Student: The target is 3-isopropylmalate dehydratase from a Verrucomicrobiales bacterium: MSRIFEGPVFVVRDNIDTDQIIPAQYLNLVPTIPEEYEKLGSYAMIGLPESLYPARYVAEGEMDSNYPIVVAGRNFGCGSSREHAPISLGSAGCKLVLAESFARIFFRNCVATGELYPCDLTERLCEVLKTGDEVRVDLDPGIVQVKATGAEYAIKPLGEVRPVIDAGGLFNFARESGMIAK

The starting nanobody, numbered sequentially along its chain, is: QVKLEESGGGSVQTGGSLRLTCAASGRTDGVYLIGWFRQAPGKEREFVSGIFRSGLIPGYADSVKGRFTISRDNAKNTVDLQMNSLKPEDTAIYYCAAIVLDDEGDELVVDEYWGQGTQVTVSS

Tutor: Every structure and binding outcome here is a computational prediction, with no assay behind it.

Student: Would valine in place of Glu112, in CDR3, make the binder worse or better at binding?

Tutor: Better, by prediction, so it is carried forward. Glutamate rests against the target's Met179, while valine meets the neighbouring Ile180. An uncharged side chain may suit this greasy stretch, although the binder's Ser54 loses a backbone hydrogen bond to target Glu83.

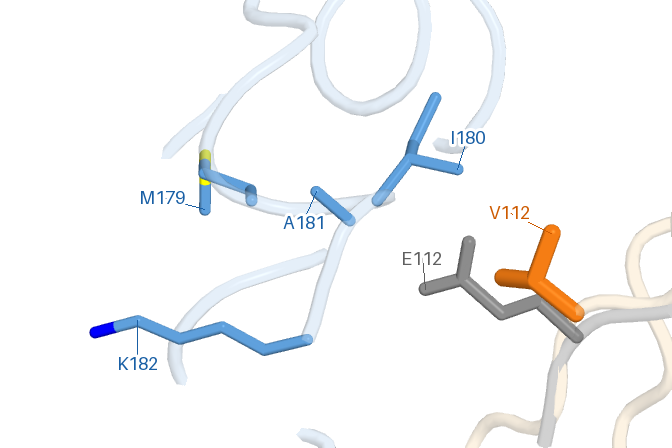
Valine in place of Glu112, with the old side chain gray, the new one orange and target residues, including Met179 and Ile180, blue. Throughout, dashed lines are the polar contacts of just the one model drawn; only those that persist from model to model count as bonds in the text.

Student: How does tyrosine in place of Leu108, in CDR3, compare with the best design so far?

Tutor: It matches it closely in predicted affinity, so leucine stays. Both touch the target's Phe107 and Val161. Tyrosine leaves target Arg108, reaches Leu158 and hydrogen-bonds to Asp120, Lys156 and, backbone to backbone, Glu160. The new bonds may only repay the cost of displacing water.

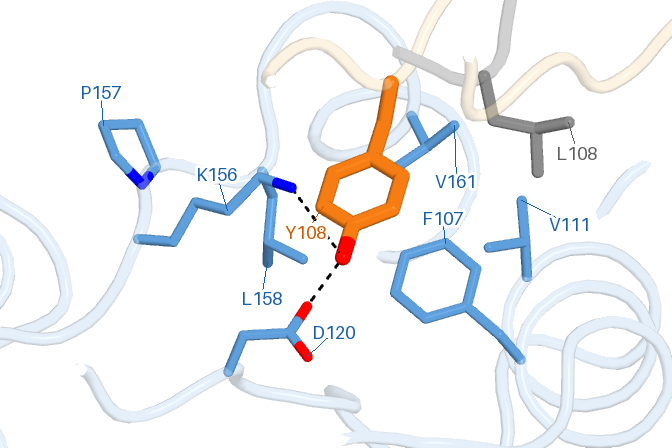
Tyrosine in place of Leu108, with target Phe107, Asp120, Lys156 and Val161.

Student: Say we put threonine in place of Pro58, in CDR2. Gain, loss or no real change?

Tutor: A predicted gain, and it is kept. Either residue only grazes the target's Thr32 and Phe171. Elsewhere, binder Leu108 picks up target Val111, and binder Phe52 loses target Leu170. These contacts don't clearly explain the gain; perhaps replacing the rigid proline lets the loop settle differently.

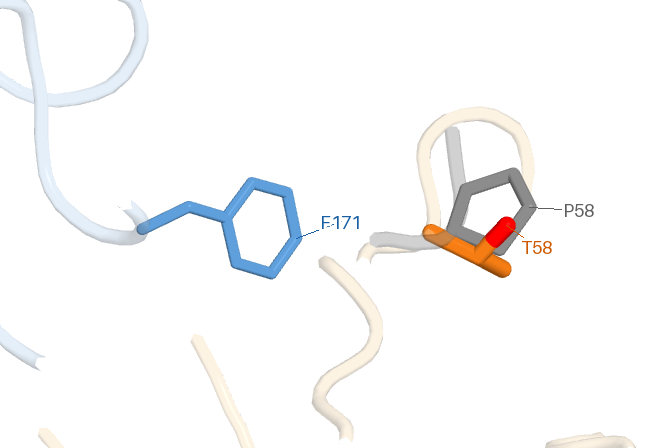
Threonine in place of Pro58, with target Phe171.

Student: With arginine in place of Ser54, in CDR2, is binding tightened or loosened?

Tutor: Greatly loosened, the prediction suggests. Serine hydrogen-bonds to the target's Glu83, whereas arginine merely brushes that residue and Ser81. No salt bridge forms despite the opposite charges, possibly because arginine is too long for this spot.

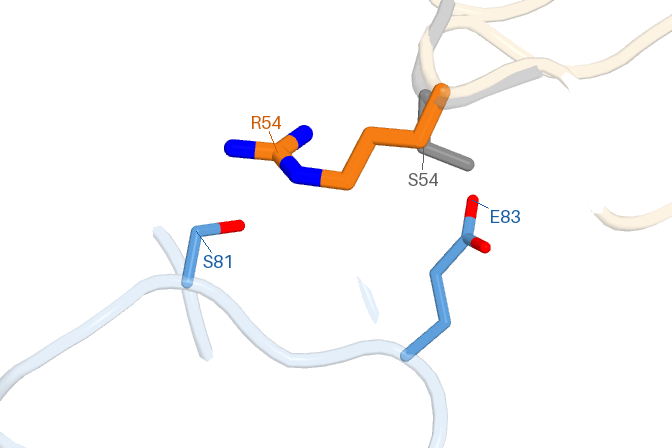
Arginine in place of Ser54, with target Ser81 and Glu83.

Student: So if I introduce valine in place of Ile57, in CDR2, does binding go down?

Tutor: Yes, predicted binding drops. Isoleucine lies against the target's Glu83 and Phe171, but the shorter valine reaches only Phe171. The binder's Ile99 and Trp114 also lose target Met179, so sparser packing may be the cause.

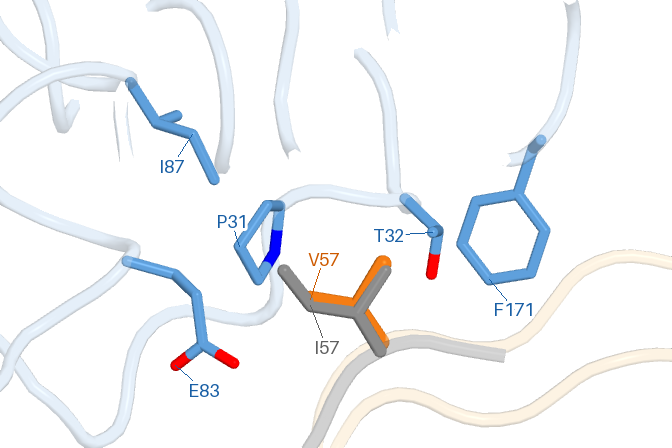
Valine in place of Ile57, with target Pro31, Glu83 and Phe171.

Student: Would asparagine in place of Ser54 make binding worse or better?

Tutor: Worse, as modelled. Like serine, it hydrogen-bonds to the target's Glu83, so that bond alone isn't enough. Binder Tyr32 loses its packing against target Asn109, and the larger amide may fit less comfortably than a hydroxyl.

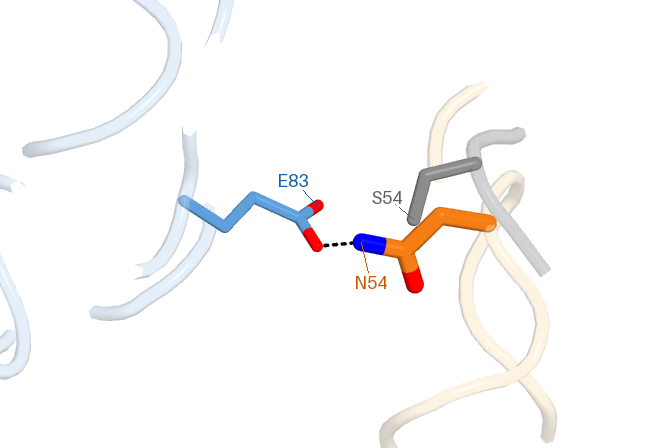
Asparagine in place of Ser54, with target Glu83.

Student: How does the variant with lysine in place of Val112 compare with the best design so far?

Tutor: Its computed affinity is about equal, so valine stays. In the current design valine touches the target's Met179, and lysine does too, presumably through its hydrocarbon stem. A positive charge appears tolerable here.

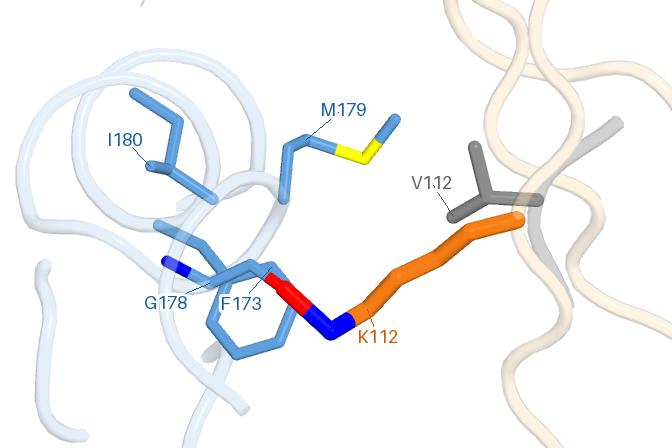
Lysine in place of Val112, with target Met179 and Ile180.

Student: Suppose we put isoleucine in place of Leu108. Gain, loss or no real change?

Tutor: No real change is predicted, and leucine remains. Isoleucine keeps the contacts with the target's Phe107, Arg108 and Val161 and drops Val111. This patch seems indifferent to where the side chain branches.

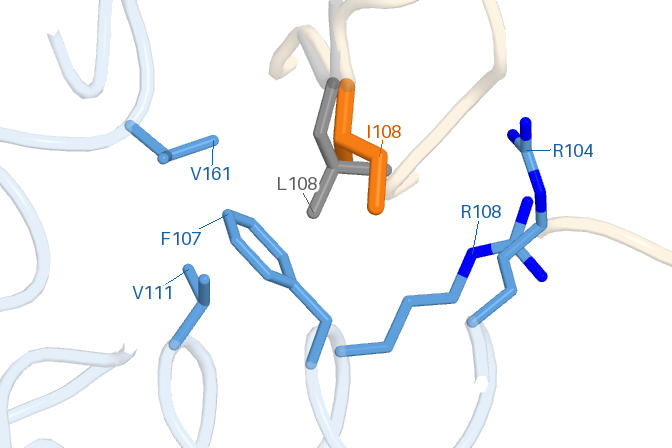
Isoleucine in place of Leu108, with target Phe107, Arg108, Val111 and Val161.

Student: Does arginine in place of Ile57 tighten or loosen binding?

Tutor: Seemingly neither, going by the prediction, so isoleucine stays. Arginine trades the target's Glu83 and Phe171 for Thr32, while binder Tyr32 loses target Asn109 and binder Phe37 loses target Ala174. The new contact may offer compensation that valine lacks.

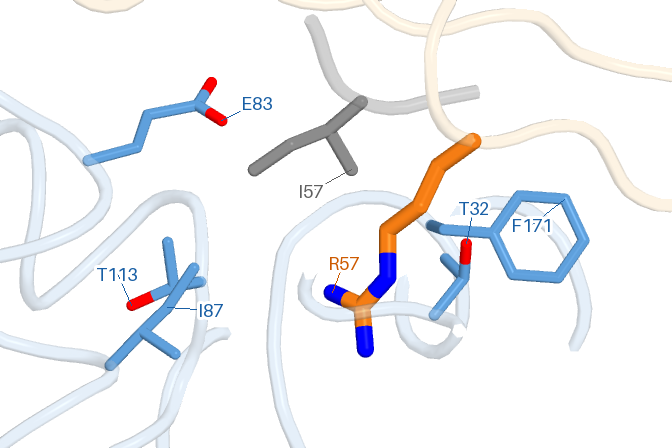
Arginine in place of Ile57, with target Thr32, Glu83 and Phe171.

Student: If I introduce glycine in place of Leu101, in CDR3, does binding go down?

Tutor: Yes, predicted binding falls sharply. Leucine sits against the target's Val111, Ala112 and Leu170. The glycine variant cannot be placed reliably on the target, so its contacts are unknown. Removing the side chain probably uncovers a hydrophobic patch and makes the loop floppier.

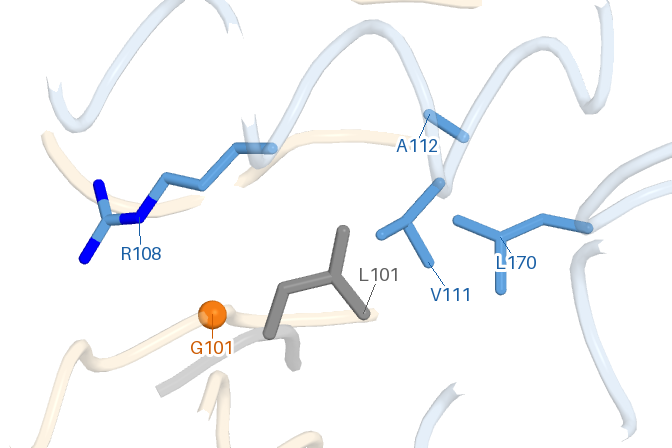
Glycine in place of Leu101, with target Val111, Ala112 and Leu170.

Student: Would phenylalanine in place of Tyr32, in CDR1, make binding worse or better?

Tutor: Neither, by prediction, so tyrosine remains. The ring still meets the target's Arg108 and Ala112, but loses Leu170 and Asn109, hydrogen bond included. Binder Phe37 and Ile99 also shed some packing. The hydroxyl appears dispensable.

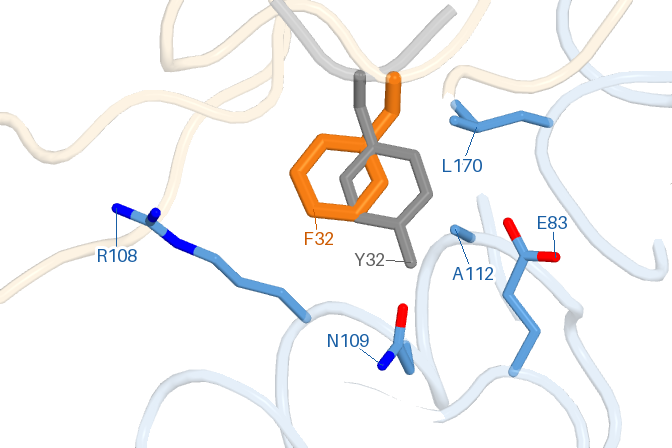
Phenylalanine in place of Tyr32, with target Arg108, Asn109 and Ala112.

Student: Now that the binder carries Thr58, how does tyrosine in place of Leu108 compare?

Tutor: Again its expected affinity is close to that of the best design so far, and it isn't adopted. Tyrosine keeps the target's Phe107 and Val161 but gives up Arg108 and Val111. New bonds elsewhere, including a salt bridge from binder Asp102 to target Arg108, may offset that.

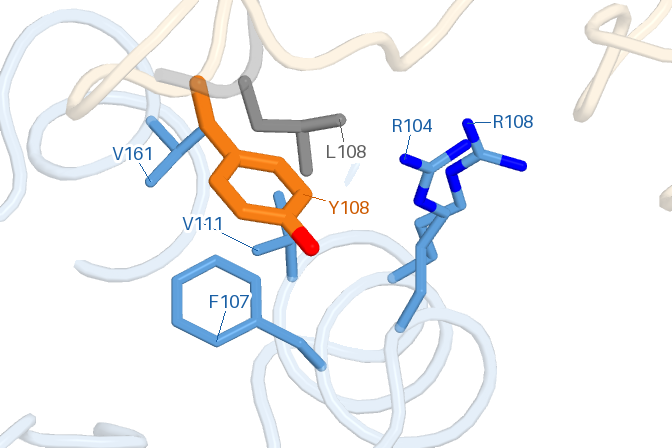
Tyrosine in place of Leu108, with target Phe107, Arg108, Val111 and Val161.

Student: Say we put asparagine in place of Asp111, in CDR3. Gain, loss or no real change?

Tutor: No real change in computed binding, so aspartate stays. Its salt bridge to the target's Lys182 disappears, and asparagine finds no lasting partner. That lysine ends the target chain, where a mobile, water-exposed charge pair is probably worth little.

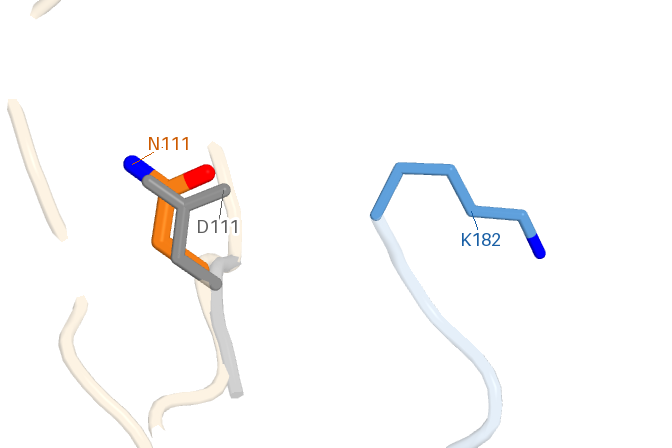
Asparagine in place of Asp111, with target Lys182.

Student: With alanine in place of Gly50, in CDR2, is binding tightened or loosened?

Tutor: Loosened, by the look of the prediction. Glycine hardly reaches the target's Phe171, while alanine presses against it, and binder Phe37 loses target Ala174. The added methyl may take up room that the target's ring needs.

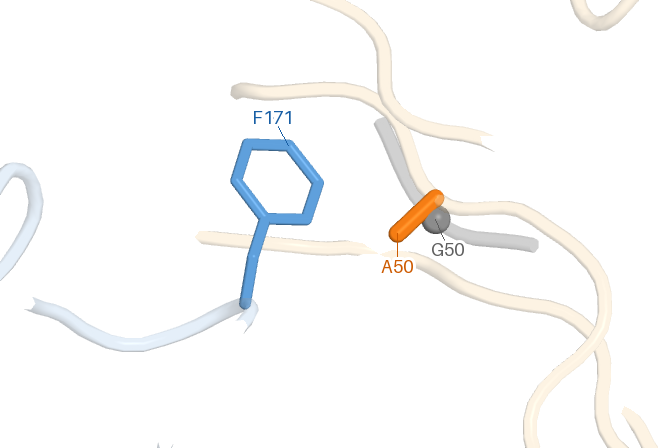
Alanine in place of Gly50, with target Phe171.

Student: If I introduce leucine in place of Val112, does binding go down?

Tutor: No, it is predicted to hold steady, and valine stays. Leucine loses the target's Met179 and makes no consistent contact. Since valine, lysine and leucine fare alike, the earlier gain here may come mainly from removing glutamate.

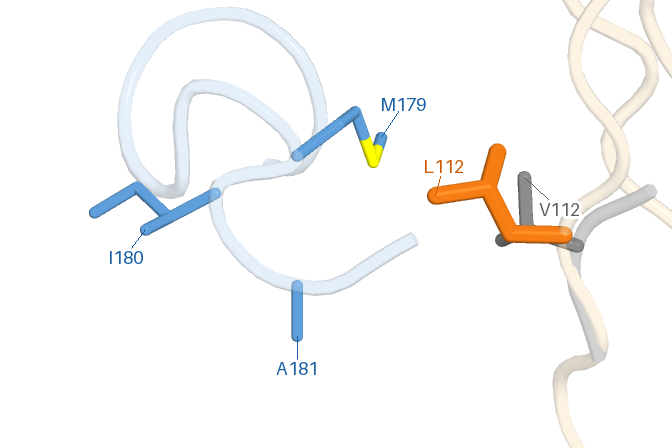
Leucine in place of Val112, with target Met179 and Ile180.

Student: Would tyrosine in place of Leu33, in CDR1, make binding worse or better?

Tutor: Far worse, as modelled. Both residues touch the target's Leu170 and Phe171, but with tyrosine the binder's Tyr32, Phe47 and Ile57 lose their packing against target Asn109, Ala174 and Phe171, respectively. The bulky, rigid ring may wedge the surfaces apart.

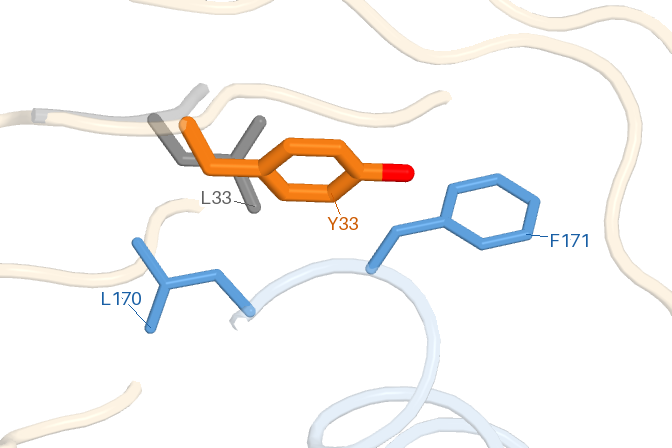
Tyrosine in place of Leu33, with target Leu170 and Phe171.

Student: How does methionine in place of Leu33 compare with the best design so far?

Tutor: It far outperforms it in predicted affinity and is kept. Methionine touches the same target residues, Leu170 and Phe171. Binder Phe52 regains target Leu170, and binder Glu107 hydrogen-bonds to the backbone of target Glu160. A flexible, unbranched chain plausibly moulds to this surface and lets its neighbours settle.

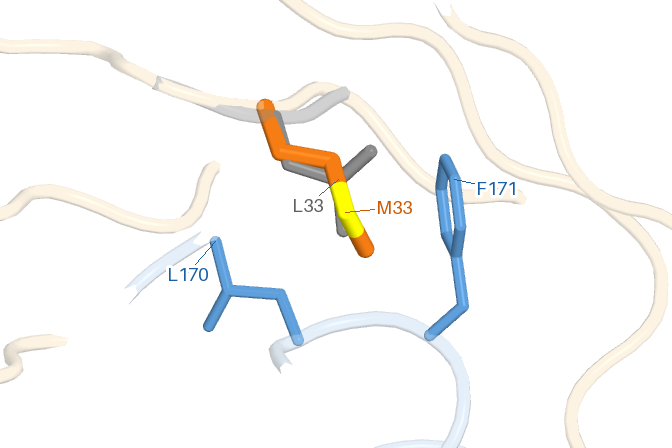
Methionine in place of Leu33, with target Leu170 and Phe171.

Student: Which design is best overall?

Tutor: The one combining Met33, Thr58 and Val112. It is predicted to bind far better than the starting nanobody, with a confidently modelled interface: QVKLEESGGGSVQTGGSLRLTCAASGRTDGVYMIGWFRQAPGKEREFVSGIFRSGLITGYADSVKGRFTISRDNAKNTVDLQMNSLKPEDTAIYYCAAIVLDDEGDELVVDVYWGQGTQVTVSS

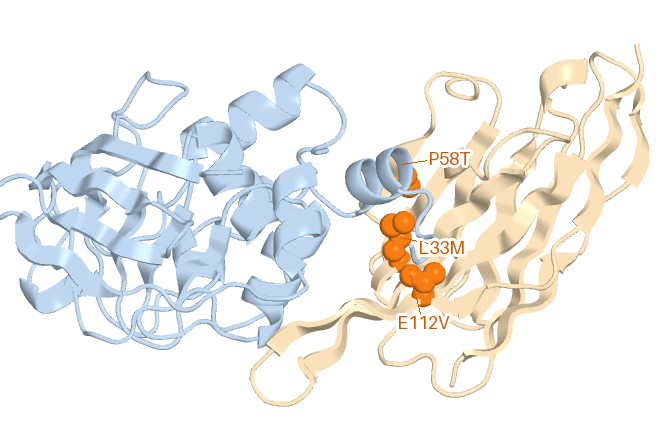
The whole final complex, with the target pale blue, the binder pale orange and the substituted side chains as orange spheres.

Student: What does this target want from a binder?

Tutor: The predictions favor closely fitted hydrophobic packing around the target's Leu170 and Phe171, with flexible methionine at binder position 33 and glycine leaving room at 50. They also favor leucine at 101, small serine at 54 to bond with target Glu83, isoleucine over valine at 57, and threonine over proline at 58.

Binder Phe37, Phe47, Phe52, Ile99 and Trp114 add packing, and Asp103 pairs with target Arg104 and Arg108, but no variant tests them. Binder positions 32, 108 and 111 tolerate the substitutions tried, and 112 accepts valine, leucine or lysine.

The predictions argue against glutamate at 112, tyrosine at 33, larger side chains at 50 or 54, and stripping the side chain from 101.